Student: The target is a bacterial RNase H type-1 domain-containing protein: MIDMVSTNTAKLILHTDGAARGNPGPAGAGGEIRNDDGKLLAEVFEYLGEATNNVAEYKALILTLERALLFNPQEIEVRADSELLVKQLRGEYKVKNEGLKPLYARIKVLAANLKKFEVRHVYRSENAHADELANMAIDAYQSGEPTFGSGPGSDSGTPRAPDQDGFDQESLF

The starting minibinder is: QSGLTFEERFREKFAELKGYFMEELREAKERTGLPFSPEGMARLMELVYQMTLDDLEDEDREARQ

Here is the predicted structure of the unmutated complex.
């Protein structure tokens, strides 16, 4: 069913970031999902426990990608500030680390049916919100608050209904 | 215990990597309800094949050092 007044979700842009305080250390995942028009559809974050920087980066992409697939897109473009992750997923670097191989596999499996899956490097300044979400997850764990979540368009199982731009989602019941 | 043949090494490494992919596929299907196409499966198996060759090449290079 195509919602003729809905937000276009055929192509999604994901900004993802993994944060670790130490390598390894307490780690968090953050991500945001926008459509091709730039509208924010969802945000995600999760405390990861102890992880290396590279593991946190991979897990952030996985978390965000899993959430993005619920919109049933045809194309996804991931933007990340980890050069290693980007080059490995583009096939330019081999994945030799045994801890990364299952995570690499998960991403490839999740993306396998997309008509187009692209990963691009962005500078850290262009990824600030995803970084903030990742750090929020770590901070929440350290303060005893909920350590995972999804922002606007929360994963309460209700799809975002963008038929009123800027309209509060709470009124859709 | 004596050295394995290339074919034996390939089979072992391929099975290991395929295991990672098949488990991740099972979990991804469970989480997302994602329908999985024959084309997607073929892409995954080709990737596993190539990763197996890359790993064996790296092992041989390291053994020569």
């Amino acid at each position: 069913m195509i919602d003729m007044v809905s937000t276009n979700t055929a192509k999604l842009i994901l900004h993802t970031d993994g944060a670790a305080r130490g390598n390894p250390g307490p780690a968090g995942a953050g991500g945001e999902i926008r459509n091709d028009d730039g509208k924010l559809l969802a945000e995600v974050f999760e405390y990861l426990g102890e992880a290396t920087n590279n593991v946190a980066e991979y897990k952030a992409l996985i978390l965000t990608l899993e959430r993005a697939l619920l919109f049933n897109p045809q194309e996804i473009e991931v933007r990340a500030d980890s050069e290693l992750l980007v080059k490995q997923l583009r096939g330019e670097y081999k994945v030799k680390n045994e801890g990364l191989k299952p995570l690499y596999a998960r991403i490839k499996v999740l993306a396998a049916n997309l008509k187009k899956f692209e990963v691009r490097h962005v500078y850290r300044s262009e990824n600030a919100h995803a970084d903030e979400l990742a750090n929020m997850a770590i901070d929440a764990y350290q303060s005893g608050e909920p350590t995972f979540g999804s922002g606007p368009g929360s994963d309460s199982g209700t799809p975002r209904a963008p038929d009123q731009d800027g309209f509060d989602q709470e009124s859709l019941f | 215990q004596s050295g394995l043949t290339f074919e034996e090494r390939f089979r072992e490494k391929f099975a290991e990597l395929k295991g990672y992919f098949m488990e991740e596929l099972r979990e991804a299907k469970e989480r997302t309800g994602l329908p999985f196409s024959p084309e997607g499966m073929a892409r995954l198996m080709e990737l596993v094949y190539q990763m197996t060759l890359d790993d064996l090449e790296d092992e041989d290079r390291e053994a020569r050092q």

Tutor: All structures and binding effects here come from computation rather than measurement.

Student: What do E16Q and E24K do in the first trial?

Tutor: Binder Glu16 sits near the target's like-charged Glu98, while Glu24, also in helix 1, touches target Ala105 and forms a salt bridge with Arg106. The modelled interface deteriorates. Gln16 has no stable partner, and Lys24 moves to target Pro102, possibly repelled by Arg106.

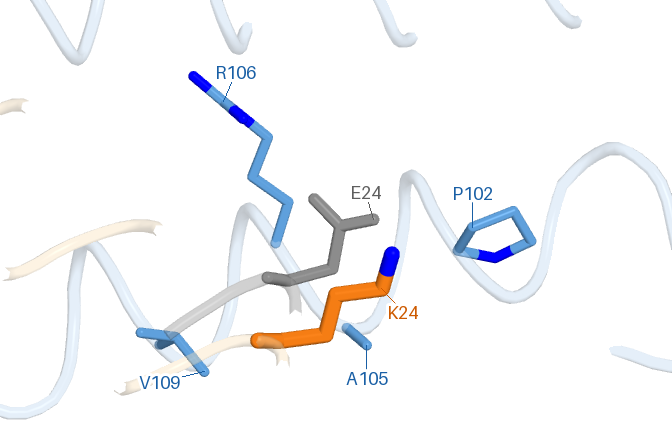
E24K is shown near target Pro102 and Arg106, with the old side chain gray, the new orange and target residues blue. Only one of the repeated predictions is pictured each time, with dashes for its possible hydrogen bonds; the text follows the consensus of the predictions, so the two can differ.

Student: And R31D with L47M?

Tutor: Binder Arg31 pairs with target Glu66, and Leu47, in helix 2, rests against target Tyr104 and Lys108. This pair worsens the modelled interface. Met47 keeps those neighbours, but Asp31 switches to target Arg106, and binder Asp55 loses its bridge to target Lys101. The rearranged charge pairs may be responsible.

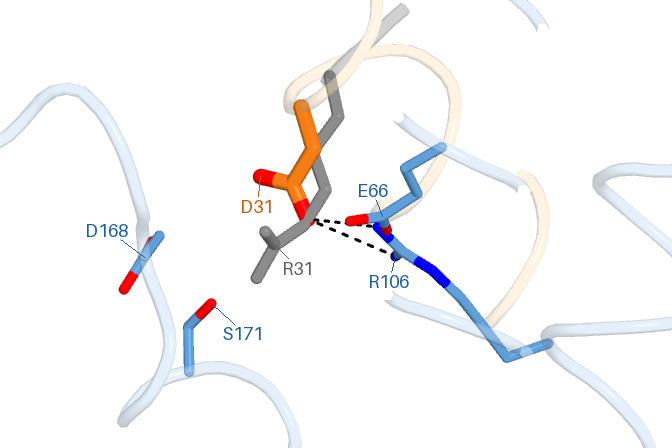
R31D is shown with target Glu66 and Arg106.

Student: What about F21H and E24D?

Tutor: Binder Phe21 lies against target Tyr104 and Ala105, one turn from Glu24 and its salt bridge. The modelled interface deteriorates. The binder shifts, with His21 hydrogen-bonding to target Arg106 and Asp24 touching it without a bridge. A more polar ring and a shorter acid probably fit the original arrangement poorly.

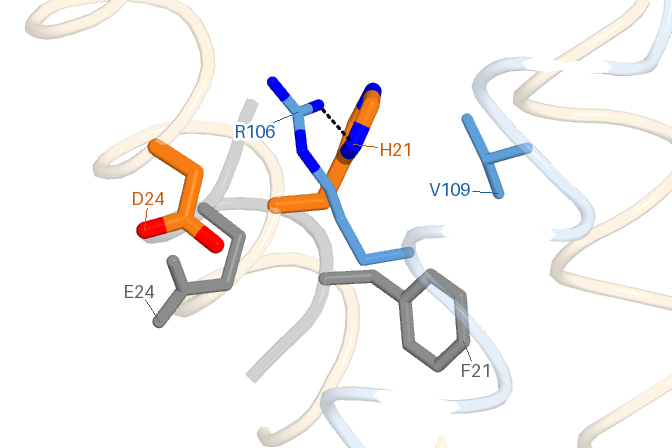
F21H and E24D appear by target Arg106 and Val109, with the old binder overlaid on the new pose.

Student: How does L25V fare?

Tutor: Binder Leu25 contacts target Val109. The modelled interface is essentially unchanged. Valine reaches the same residue, so a smaller hydrophobic side chain seems sufficient. The starting design remains the baseline.

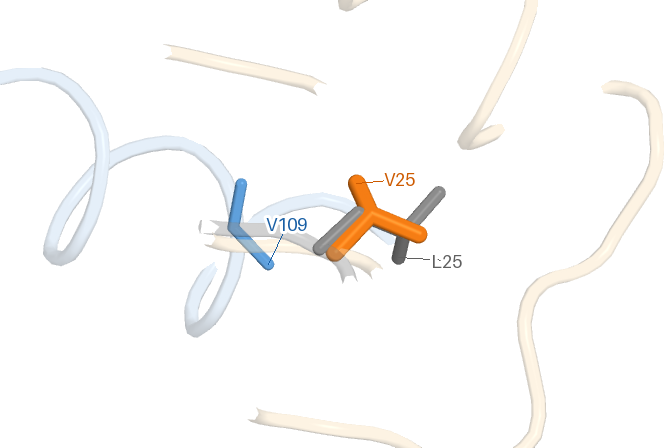
L25V faces target Val109, with the old binder overlaid on the new pose.

Student: What happens with L17E and L44D?

Tutor: Binder Leu17 only grazes target Lys101, whereas Leu44 nestles among target Lys108, Val109 and Ala112. The modelled interface deteriorates sharply, and the binder cannot be placed reliably. Burying a short carboxylate against that largely nonpolar patch is probably costly, though Glu17 may contribute.

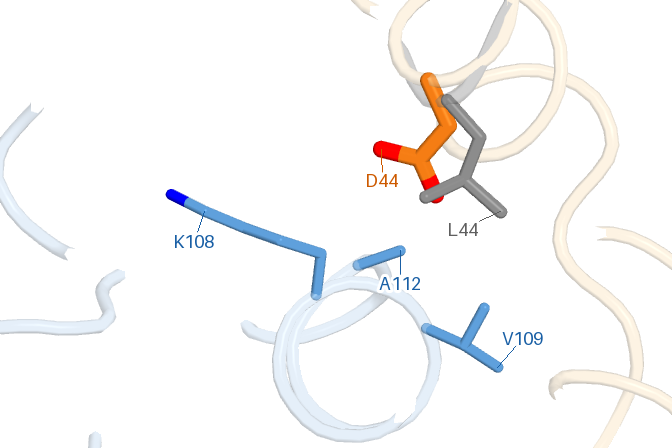
L44D is overlaid on the earlier pose beside target Lys108, Val109 and Ala112.

Student: And L25Y with L34N?

Tutor: Binder Leu25 meets target Val109, and Leu34, in the loop, brushes target Leu110. The result is a poorer modelled interface. Tyr25 still meets Val109, while Asn34 skims target Asn72. These contacts leave the decline unexplained.

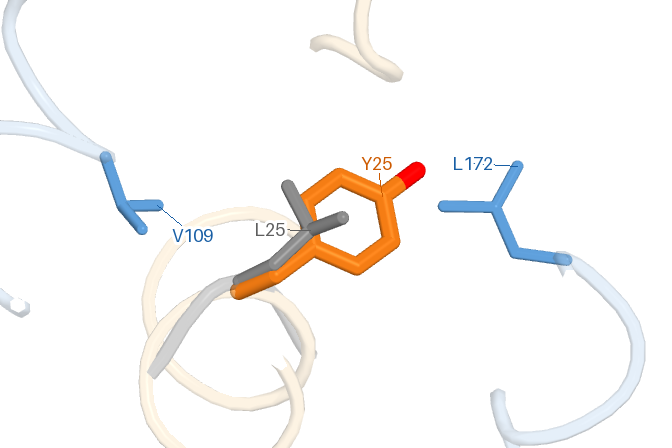
L25Y appears with target Val109 and Leu172, with the old binder overlaid on the new pose.

Student: What does L44E do alone?

Tutor: It replaces the leucine facing target Lys108, Val109 and Ala112. The modelled interface comes out about level. However, the binder docks differently, with Glu44 touching target Ala105 and Val109 and bridging to Arg106. The charge seems accommodated by finding a partner, so the original patch may still disfavor acids.

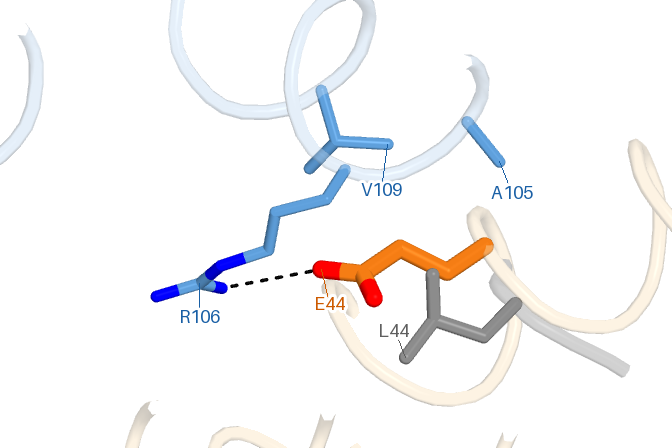
L44E appears by target Ala105, Arg106 and Val109, with the old binder overlaid on the new pose.

Student: How about E16R and L47W?

Tutor: Binder Glu16 is near target Glu98, and Leu47 spans target Tyr104 and Lys108. Here the modelled interface deteriorates. Arg16 hardly reaches Glu98, forming no salt bridge, and Trp47 retains only Lys108. Its ring may be too bulky, but this trial cannot separate the substitutions.

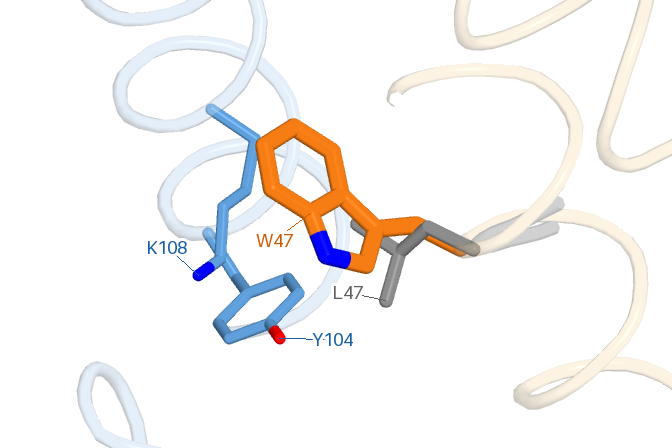
L47W is shown with target Tyr104 and Lys108.

Student: What comes of G40I with L47I?

Tutor: Binder Gly40, in helix 2, scarcely meets target Ala112 and Asn113, while Leu47 leans on Tyr104 and Lys108. The modelled interface improves greatly, and both substitutions enter the baseline. Ile40 now sits against Ala112 and Asn113, and Ile47 keeps Lys108. Filling the space beside glycine is a plausible cause, although neither substitution is tested alone.

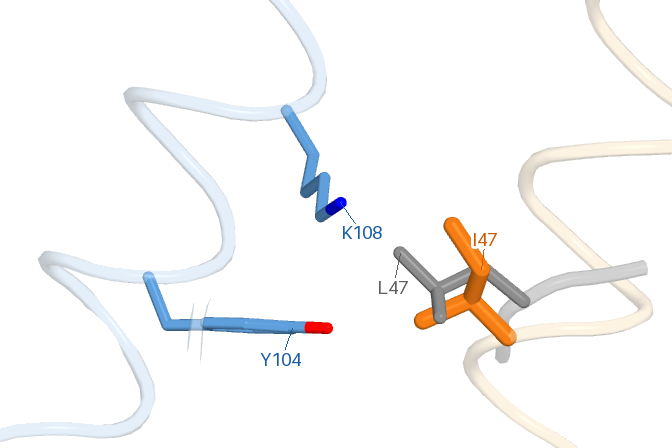
L47I is shown with target Tyr104 and Lys108.

Student: And E24A on that baseline?

Tutor: Binder Glu24 now touches target Ala105, Arg106 and Val109, with a salt bridge to the arginine. The modelled interface improves, so Ala24 is kept. It fits against Arg106 and Val109 without the bridge. A small nonpolar group may avoid the cost of burying a charge, while binder Glu27 still pairs with Arg106.

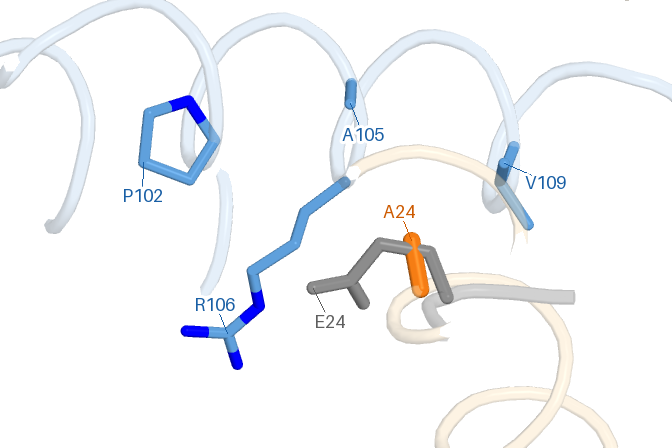
E24A is shown among target Ala105, Arg106 and Val109.

Student: What follows from F21V and I47Q?

Tutor: Binder Phe21 covers target Tyr104 and Ala105, and Ile47 lies along target Lys108. There is a large deterioration in the modelled interface. Val21 only brushes target Ala105 and Val109, and Gln47 hardly meets Lys108, suggesting that both helices lose hydrophobic packing.

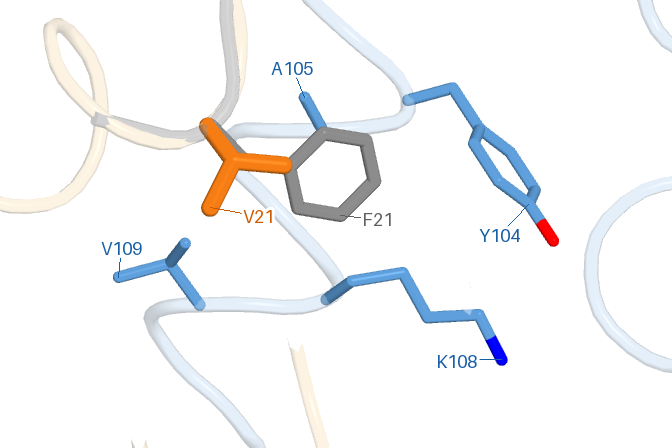
F21V is shown with target Tyr104, Ala105 and Val109.

Student: What about R31G and R61L?

Tutor: By now binder Arg31 only grazes target Glu66, and Arg61 sits near the target's similarly positive Lys94. The modelled interface holds steady, and the baseline stays. Neither replacement makes a lasting contact, so these arginines apparently add little here.

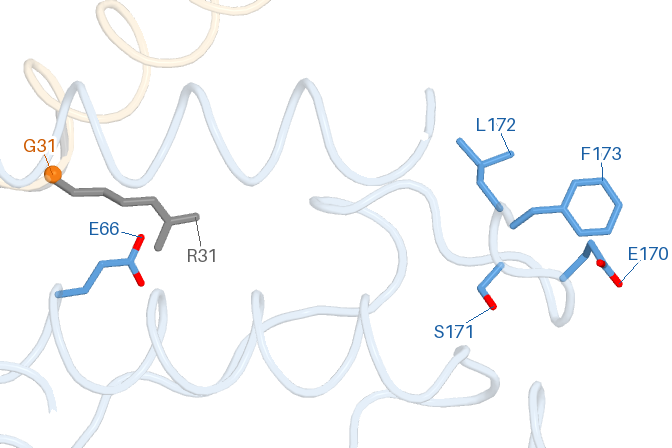
R31G is shown with target Glu66, Glu170 and Ser171.

Student: And L25V together with R31K?

Tutor: Binder Leu25 touches target Val109, and Arg31 has its marginal contact with Glu66. The modelled interface improves, and both are carried forward. Val25 keeps Val109, while Lys31 forms a salt bridge with Glu66 despite lying near target Arg106. Since L25V alone was neutral, lysine is the likelier contributor, though that comparison used an earlier baseline.

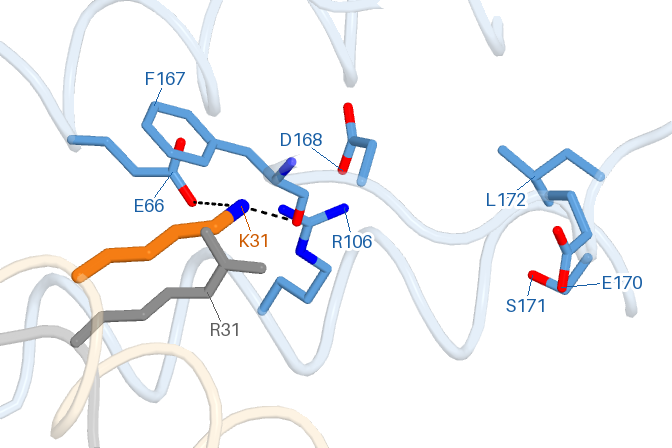
R31K is shown with target Glu66, Arg106 and Phe167.

Student: How do Y20E and F21I fare?

Tutor: Binder Tyr20 rests on target Lys101 and Pro102, and Phe21 on Ala105. The modelled interface deteriorates severely. Glu20 nearly loses both neighbours, although Ile21 contacts target Ala105 and Val109. The aromatic rings probably supply broad surfaces that these replacements cannot match.

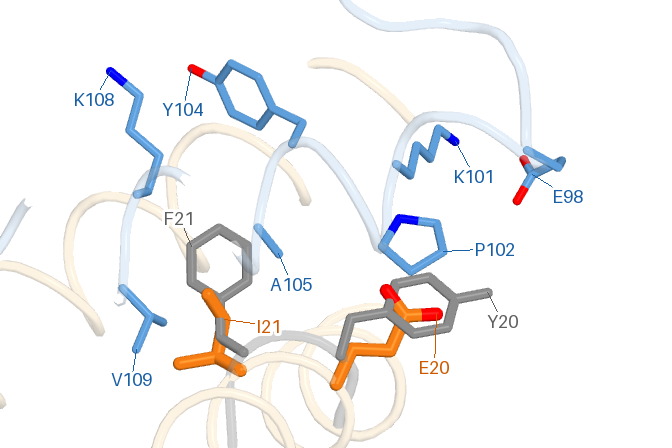
Y20E and F21I are shown with target Lys101, Pro102, Ala105 and Val109.

Student: What does V25I change?

Tutor: Binder Val25 sits against target Val109. The modelled interface is much the same, so valine stays. Ile25 makes the same contact, consistent with a position that accepts several aliphatic side chains.

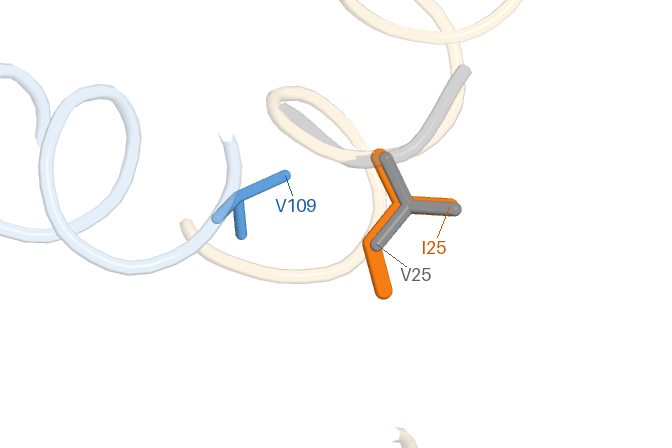
V25I is shown beside target Val109.

Student: And E16A with D58N?

Tutor: Binder Glu16 lies near target Glu98, and Asp58 bridges to target Lys94. The modelled interface shows no clear change, and neither is kept. Ala16 removes the like-charge pairing, while Asn58 trades the bridge for contact with target Lys96. The effects may be small or may cancel.

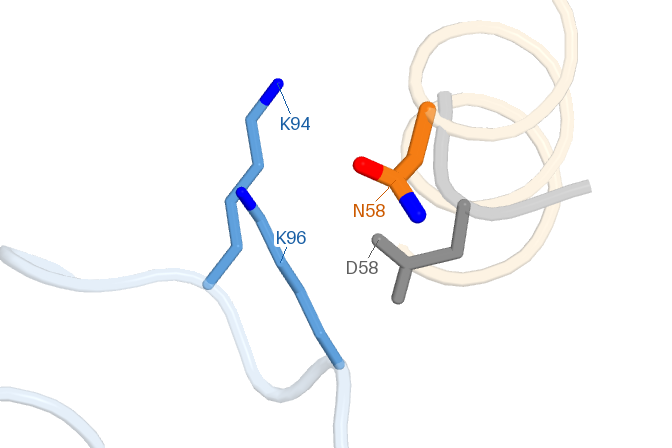
D58N is shown with target Lys94 and Lys96.

Student: What about P35E?

Tutor: Pro35, in the binder's loop, touches target Asn113 and hydrogen-bonds to it through the backbone. The modelled interface stays about level, leaving the baseline in place. Glu35 only skims Asn113, so that contact appears dispensable.

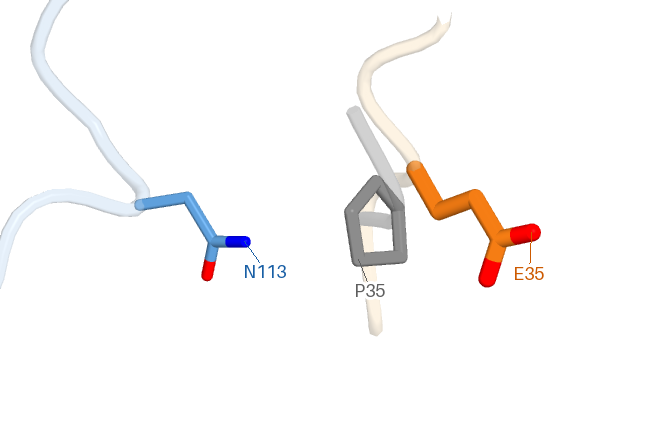
P35E is shown beside target Asn113.

Student: Which design is best overall?

Tutor: The one carrying E24A, L25V, R31K, G40I and L47I, whose modelled interface is far better than the start's: QSGLTFEERFREKFAELKGYFMEAVREAKEKTGLPFSPEIMARLMEIVYQMTLDDLEDEDREARQ

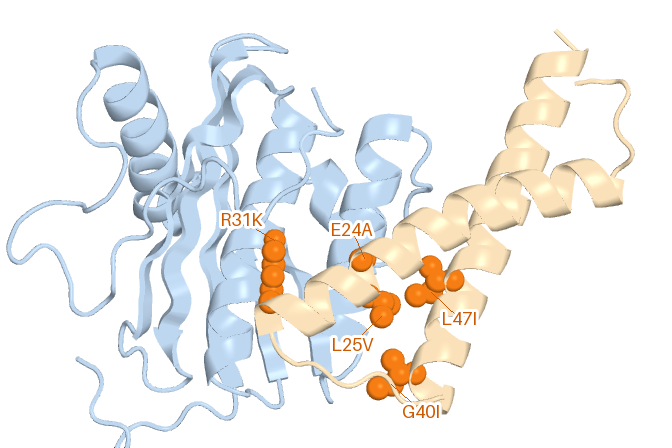
The final complex shows the target pale blue, the binder pale orange and the substituted side chains as orange spheres.

Student: So what does this target want from a binder?

Tutor: The predictions favor hydrophobic coverage of the target's stretch from Lys101 to Asn113. On the binder, that means aromatic residues at 20 and 21, a small alanine at 24, an aliphatic residue at 25, leucine at 44, and isoleucines at 40 and 47. Charges border this core: binder Glu27 pairs with target Arg106, Lys31 with target Glu66, and the acids of helix 2 with target Lys94 and Lys101. Binder positions 35, 58 and 61 seem tolerant.

The predictions disfavor designs that lose those aromatic rings, place lysine or aspartate at 24, put aspartate at 31 or 44, or add large rings at 25 or 47. Those warnings come from paired substitutions, so blame for any single one remains an inference.